Engineer: Two sequences to begin with. The target is a zinc-finger domain-containing protein from Intrasporangiaceae: MNTSARQPIPPRAVEALLLDTTPFLSCEECFERLDTHVEALLAGSDTDPAMSRHLDGCAACADEAAALRQLVEEDTQGA
The binder is an 85-residue minibinder, and this starting design is our first reference: SLKLYWEELAREIRRLFEFFFERVKKEYGADSEVAKKFEKAMNKKMSDIENGNIDLNFLEQNYLILSGLEEQGGFDTLVDVIKRQ

Co-folded model of the target and the binder:
Amino acid sequence: MNTSARQPIPPRAVEALLLDTTPFLSCEECFERLDTHVEALLAGSDTDPAMSRHLDGCAACADEAAALRQLVEEDTQGA
Amino acid sequence: SLKLYWEELAREIRRLFEFFFERVKKEYGADSEVAKKFEKAMNKKMSDIENGNIDLNFLEQNYLILSGLEEQGGFDTLVDVIKRQ
């Protein structure tokens, strides 16, 4: 859905336009919530879609999330 | 400049929202649940834009979705999504 090529607008994109008004997270906001997000992922709890969306598009934050996840997993195994 | 670009996108997004809102009101009635839901979503989004509570990337994304709906004749998809809310 970029460039001059025409593609159908999927209903999920329309849903995001109309239903979800959550602002994009900045990298700073993502870092502030990163530990909560990683803990929710490992616990199998619900996660914030805005966090997931940011991490899909930001390699720096995704790298930090992976490092934090590894650290949390090592602490759990050490118990 | 980025400020002028931001302002141009915001203006186009408002125009497109109002274009679709007027069509929803014409086809379903201004008092319809579809029109009320659309107006609420439109007003919230424009308020977030005016207050700077939206990232530039999502601003561009909203513009692309709206302009794509206009170009492709996606009004029925828009209404179907609103009705499912």
């Amino acid at each position: 859905m970029n460039t001059s090529a025409r593609q159908p607008i999927p209903p999920r994109a329309v849903e995001a336009l109309l239903l979800d008004t959550t602002p994009f997270l900045s990298c700073e906001e993502c870092f502030e919530r990163l530990d909560t997000h990683v803990e929710a992922l490992l616990a199998g709890s619900d996660t914030d879609p805005a966090m997931s969306r940011h991490l899909d598009g930001c390699a720096a934050c995704a790298d930090e999330a992976a490092a934090l996840r590894q650290l949390v997993e090592e602490d759990t195994q050490g118990a | 400049s980025l400020k002028l670009y931001w302002e141009e996108l915001a203006r186009e997004i408002r125009r497109l929202f109002e274009f679709f809102f007027e069509r929803v009101k014409k086809e379903y009635g201004a008092d319809s649940e579809v029109a009320k839901k659309f107006e609420k979503a439109m007003n919230k989004k424009m308020s977030d834009i005016e207050n700077g509570n939206i990232d530039l990337n999502f601003l561009e994304q909203n513009y692309l979705i709206l302009s794509g709906l206009e170009e492709q004749g996606g009004f029925d998809t828009l209404v179907d999504v609103i009705k499912r809310q």
Where on the target does the binder sit?

Analyst: On the target's helix from P11 to L18, the loops on either side of it (R6 to I9, and L19 to S26), and a patch around C27, H54 and G57 to A60. The starting design itself has no confidently modelled pose. Every structure here is modelled, and each outcome is a model's judgement of the interface, not a laboratory measurement.

Engineer: Start with N53D and D55S in a binder loop, plus L78D in helix 4. Is this variant predicted to improve on the reference?

Analyst: No, a step backward is predicted, and the reference stays. Neither version has a pose firm enough to assign contacts, so the contacts don't explain the result. On paper, N53D adds a negative charge, D55S removes one, and L78D puts a charge where a greasy side chain was.

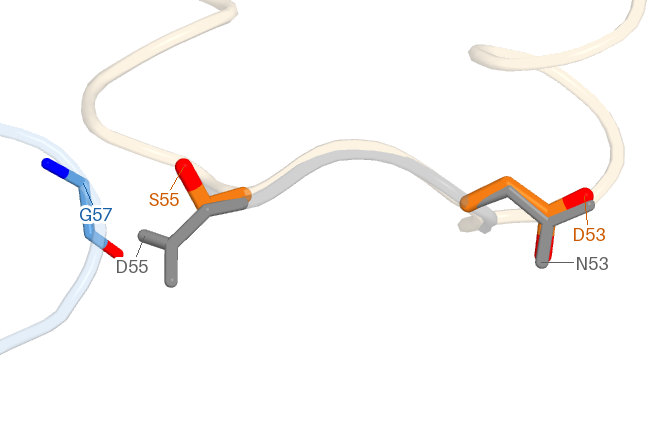
N53D and D55S near the target's G57, with old side chains gray, new ones orange and the target residue blue; the old binder is laid onto the new pose. The close-ups each come from a single predicted structure, whose polar contacts are dashed; the text goes by what most predictions agree on, which may be fewer bonds.

Engineer: Now F58Q and Q72N, both in helix 3. Tell me plainly whether they help or harm binding.

Analyst: Neither, really: the prediction is about level, and the reference stays. F58Q trades an aromatic ring for a polar chain, and Q72N shortens an amide. With no reliable pose on either side, we can't say what these residues touch.

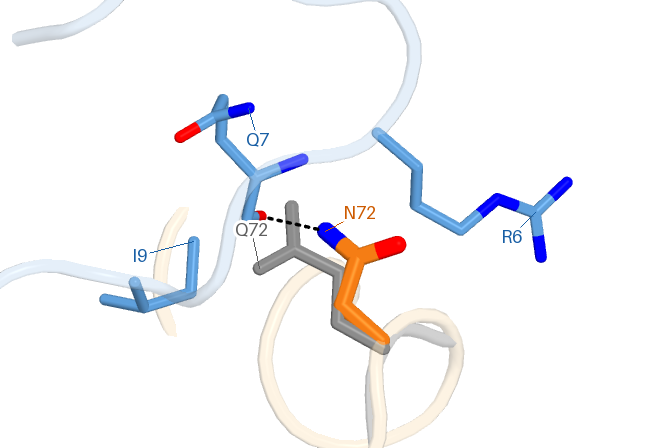
Q72N near the target's R6, Q7 and I9, with the old binder laid onto the new pose.

Engineer: Q72S in helix 3 with L78E in helix 4. Describe the predicted binding consequence.

Analyst: Decline. The reference stays. Position 72 gets a small hydroxyl side chain and position 78 a negative charge, but the pose is again too uncertain to show why, or which mutation matters.

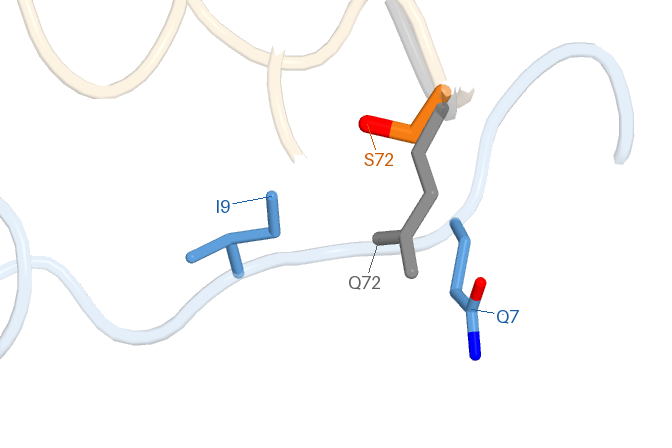
Q72S near the target's Q7 and I9, with the old binder laid onto the new pose.

Engineer: F58M and G68E, both in helix 3. Does this variant weaken binding?

Analyst: No, predicted binding looks unaffected, and the reference stays. The variant does have readable contacts: M58 rests against the target's H54 and C58, while E68 forms a salt bridge with the target's R6 and touches I9. The starting design offers no dependable contacts for comparison, so a new salt bridge alone doesn't show a gain.

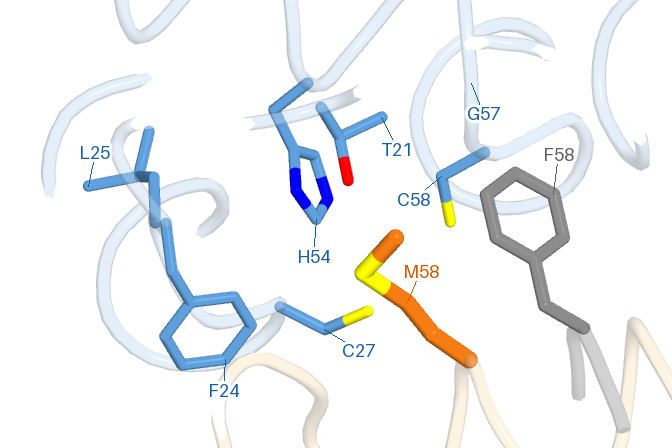
F58M near the target's T21, F24, L25, C27, H54, G57 and C58.

Engineer: A41K in helix 2 and N53E in the loop. Is this variant predicted to improve on the reference?

Analyst: Yes, an improvement is predicted, and it becomes the new reference. K41 lies against the target's L18, and E53 against T22 and F24. The earlier contacts are unknown, so the two mutations share the credit.

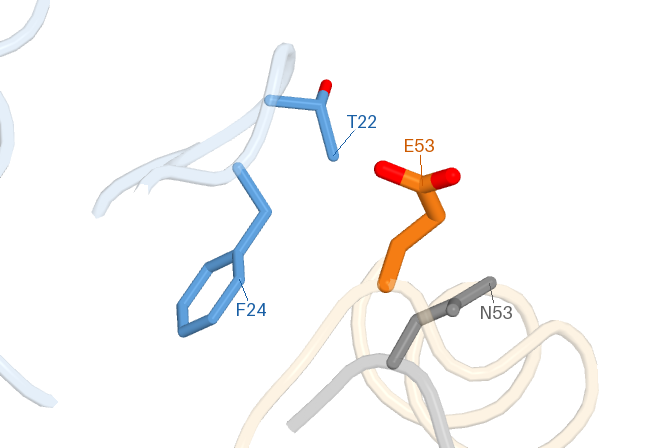
N53E near the target's T22 and F24.

Engineer: From that reference, K44V in helix 2, I54V in the loop and Q72R in helix 3. Do they help or harm?

Analyst: They harm, by a large predicted margin, and the reference stays. K44 had a salt bridge with the target's D20 and a hydrogen bond to T22; I54 only grazed F24; Q72 lay against R6. The variant loses its confident pose. One possible factor is that Q72R brings a second positive charge near the target's R6, but three mutations changed together.

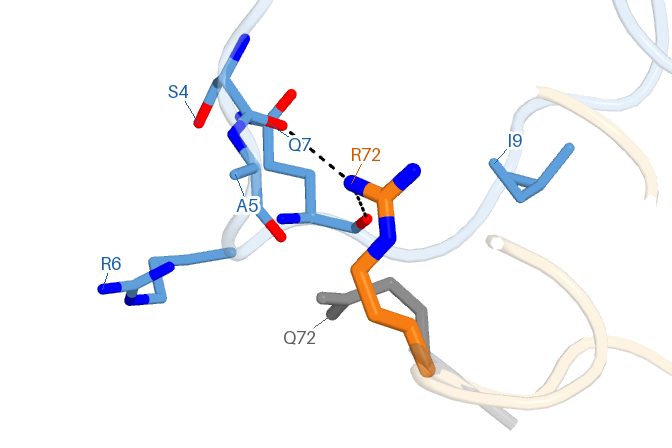
Q72R near the target's S4, A5, R6, Q7 and I9.

Engineer: K45Y in helix 2 with E53D in the loop. A verdict on the predicted consequence?

Analyst: Decline, and a large one. The reference stays. K45 had hydrogen-bonded to the backbone of the target's L17, and E53 had packed against T22 and F24; no confident pose remains. Aspartate keeps the negative charge but is shorter, so it may not reach as well. K45Y could be equally responsible.

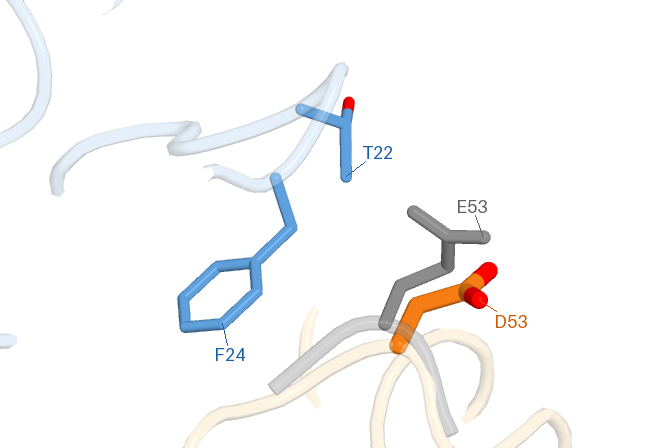
E53D near the target's T22 and F24, with the variant laid onto the earlier design's pose.

Engineer: Four together: F21Y in helix 1, K44I and D48N in helix 2, and F58M in helix 3. Does this weaken binding?

Analyst: No, it is predicted to strengthen it greatly, and this is the new reference. I44 keeps its packing on the target's D20 but gives up the salt bridge and the hydrogen bond to T22. D48 had sat near D20 with the same charge; N48 instead hydrogen-bonds to D20 and T21, including T21's backbone. M58 keeps G57 and C58 but drops F24, C27 and H54, and residue 21 has no steady target contact either way. Relief of the repulsion at D20 probably contributes, though the variant doesn't isolate it.

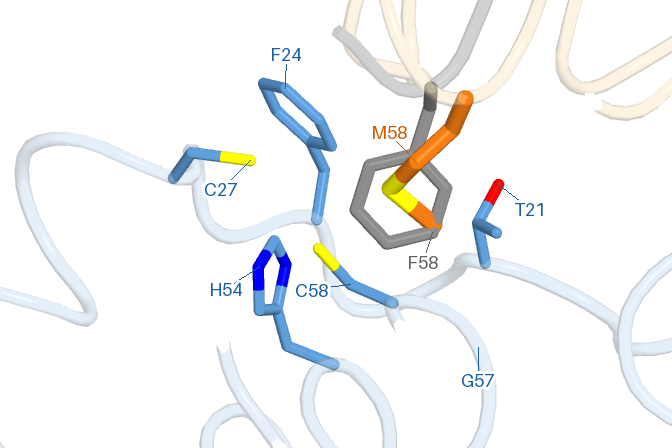
F58M near the target's T21, F24, C27, H54, G57 and C58.

Engineer: E53F, I54L and D55A in the loop, with N62D in helix 3. Is an improvement predicted?

Analyst: No, a large step backward, so the reference stays. E53's own backbone had hydrogen-bonded to the target's T21 while the residue packed on T22 and F24. D55 had hydrogen-bonded to C27's backbone, and N62 had packed on L17. The confident pose disappears. Alanine's side chain can't replace D55's hydrogen bond, which may be part of the reason.

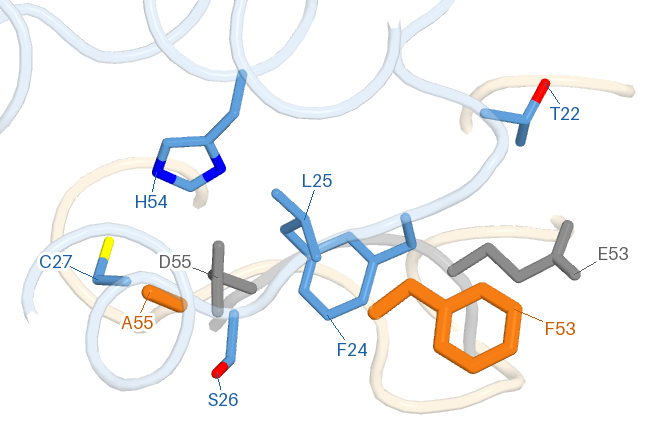
E53F and D55A near the target's T22, F24, L25, S26, C27 and H54.

Engineer: N48K and N51K in helix 2, E53R in the loop, Q72S in helix 3. Help or harm?

Analyst: Harm, predicted to be large; the reference stays. At stake were N48's hydrogen bonds to the target's D20 and T21, E53's contacts with T21, T22 and F24, and Q72's hydrogen bonds to the backbone of Q7 and I9. N51 had no steady contact. None can be read confidently in the variant, so the blame can't be divided.

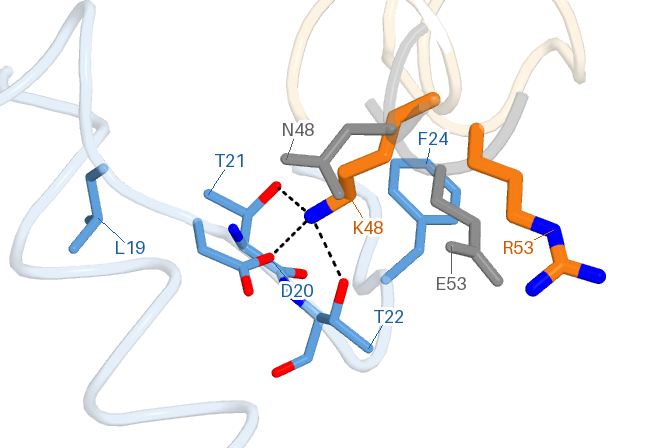
N48K and E53R near the target's L19, D20, T21, T22 and F24.

Engineer: E53N in the loop and L69M in helix 3. The predicted consequence?

Analyst: Decline, again large, with the reference unchanged. This pose is readable. N53 still packs on the target's T22 and F24 but loses the backbone hydrogen bond to T21. M69 keeps I9 and loses V14. N48 also loses its bond to T21's backbone, while M58 gains C27 and H54. The weakened hold on T21 may outweigh those gains.

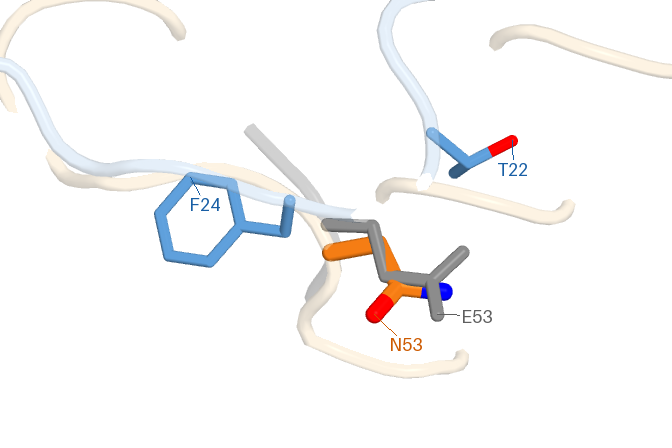
E53N near the target's T22 and F24.

Engineer: K45I and N48K in helix 2, E71K in helix 3, L78F in helix 4. Does this weaken binding?

Analyst: Yes, the model predicts a large loss, and the reference stays. K45 had hydrogen-bonded to the backbone of the target's L17 and L19, and N48 to D20 and T21. E71 had no steady contact, and L78 only brushed V14. The variant has no confident pose. Isoleucine's side chain can't make K45's hydrogen bonds, a plausible part of the loss.

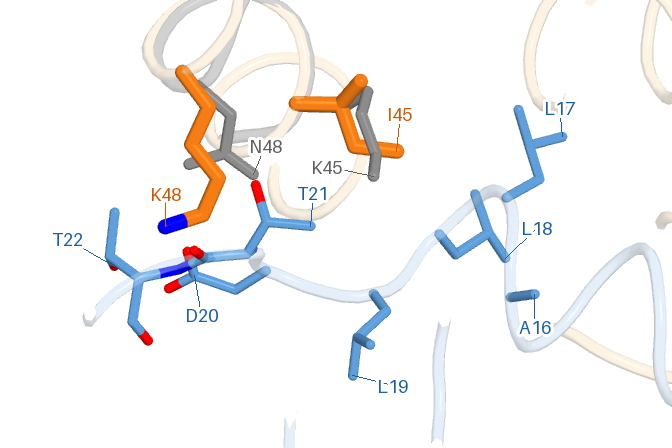
K45I and N48K near the target's A16, L17, L18, L19, D20, T21 and T22, with the variant laid onto the earlier design's pose.

Engineer: K26R in helix 1, with S67K and E70Y in helix 3. Is this predicted to beat the reference?

Analyst: Yes, an improvement, and the new reference. None of the three positions has a steady target contact before or after. Elsewhere, the binder's Q61 gains hydrogen bonds to the backbone of the target's G57 and A59, while Q72 stops packing on P8. The contacts don't show how the mutations would cause this.

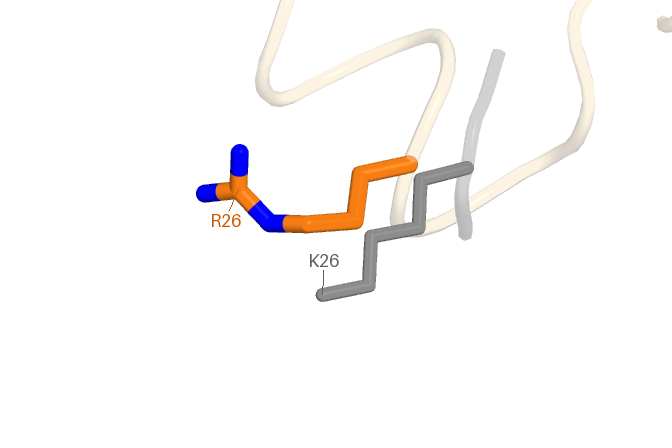
K26R on the binder, with no target residue close enough to be drawn.

Engineer: E53Y in the loop, Q61H in helix 3, and L78F and I82V in helix 4. Help or harm?

Analyst: Harm is predicted, and the reference stays. Y53 keeps E53's contacts with the target's T21, T22 and F24, and F78 gains packing on V14, L17 and L18. But H61 loses both backbone hydrogen bonds, to G57 and A59, and V82 merely grazes L18, where I82 packed. Those losses may outweigh the aromatic gain.

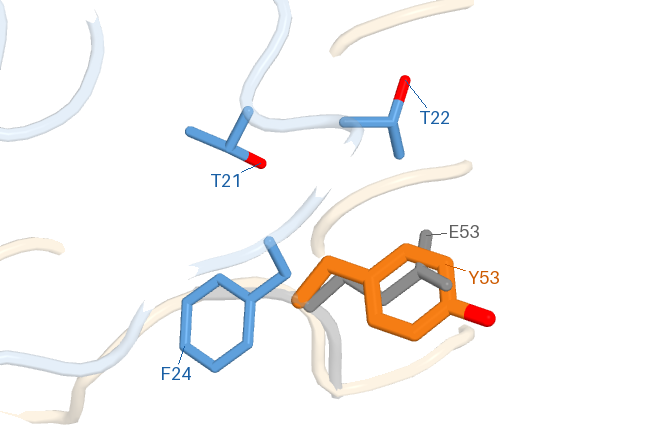
E53Y near the target's T21, T22 and F24.

Engineer: K41N in helix 2, with N62Q and L66M in helix 3. One word?

Analyst: Decline, predicted to be large; the reference stays. Yet N41 still packs on the target's L18, and Q62 and M66 still pack on L17. Elsewhere, Q61 loses its hydrogen bond to G57's backbone and D55 its packing on S26. These changes don't clearly account for so large a drop.

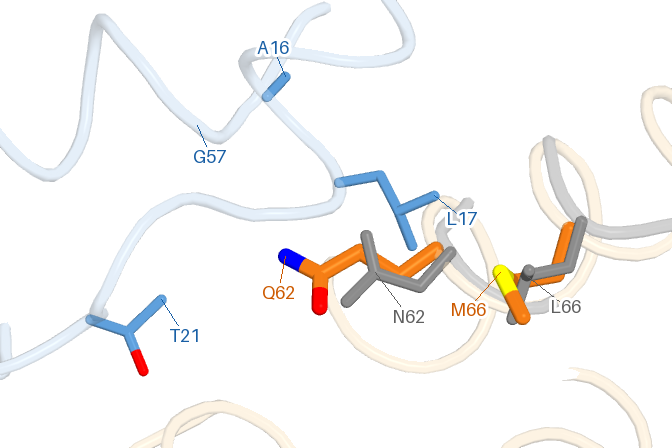
N62Q and L66M near the target's A16, L17, T21 and G57.

Engineer: K45V in helix 2, G68L in helix 3, V81I in helix 4. Does this weaken binding?

Analyst: Yes, by a large predicted margin, so the reference stays. V45 packs on the target's L18 but loses K45's hydrogen bonds to the backbone of L17 and L19, which a valine side chain can't make. L68 gains packing on I9, and I81 keeps V81's contacts with P11, V14 and E15. N48 also loses its contacts with T21's backbone. Added greasy contact apparently doesn't compensate.

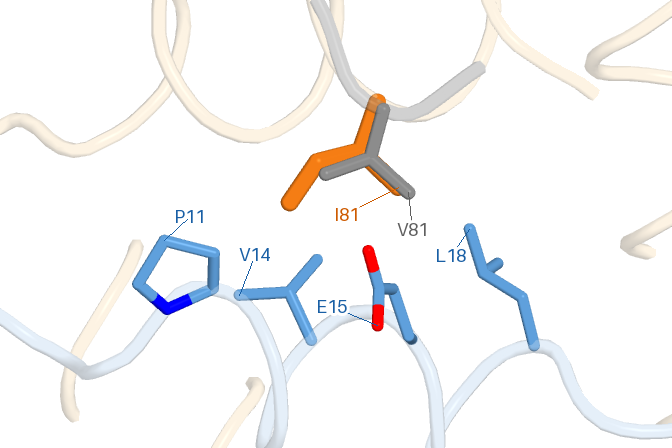
V81I near the target's P11, V14, E15 and L18.

Engineer: Which design stands as the overall best?

Analyst: The reference set by K26R, S67K and E70Y, which also carries A41K, N53E, F21Y, K44I, D48N and F58M. It is predicted to be far better than the starting design, with a confident interface: SLKLYWEELAREIRRLFEFFYERVKREYGADSEVAKKFEKKMNIKMSNIENGEIDLNMLEQNYLILKGLYEQGGFDTLVDVIKRQ

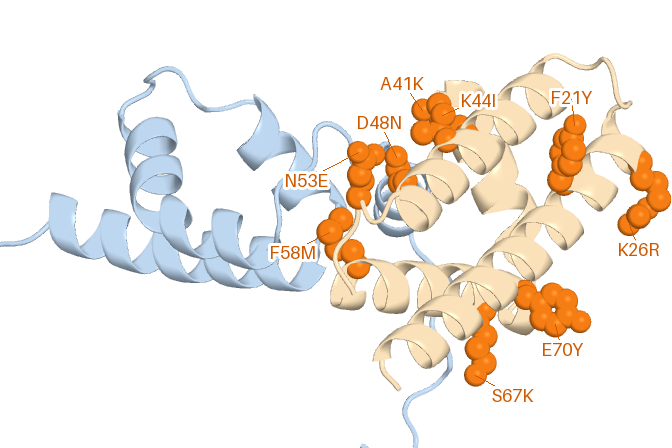
The whole final complex, target pale blue and binder pale orange, with side chains that differ from the start shown as orange spheres.

Engineer: So what does this target want from a binder?

Analyst: The predictions favor a greasy core with polar anchors around it. Binder residues F17, N62, I65, L66 and L69 cover the target's helix and I9, while V81 and I82 reach P11, V14, E15 and L18. Keep those side chains: the substitutions tried at 62, 66, 69, 81 and 82 all came in losing variants, though never alone.

Around that core, keep lysine at 45 for the backbone of L17 and L19; tyrosine, isoleucine and valine there all accompanied large losses. Asparagine at 48 suits D20 and T21, whereas aspartate brings like charge and lysine appeared only in failures. Glutamate at 53 is the safest choice, since even tyrosine, which kept its contacts, came in a losing variant. D55, Q61 and Q72 add hydrogen bonds to the target's backbone, and R84 pairs with E15.

Avoid trading these anchors for greasy bulk, and be wary of positive charge at 72, near R6. Position 44 tolerates the loss of its salt bridge when isoleucine keeps the packing on D20. Because the mutations came in groups, these are leanings to test one at a time; whether the design really binds is unknown.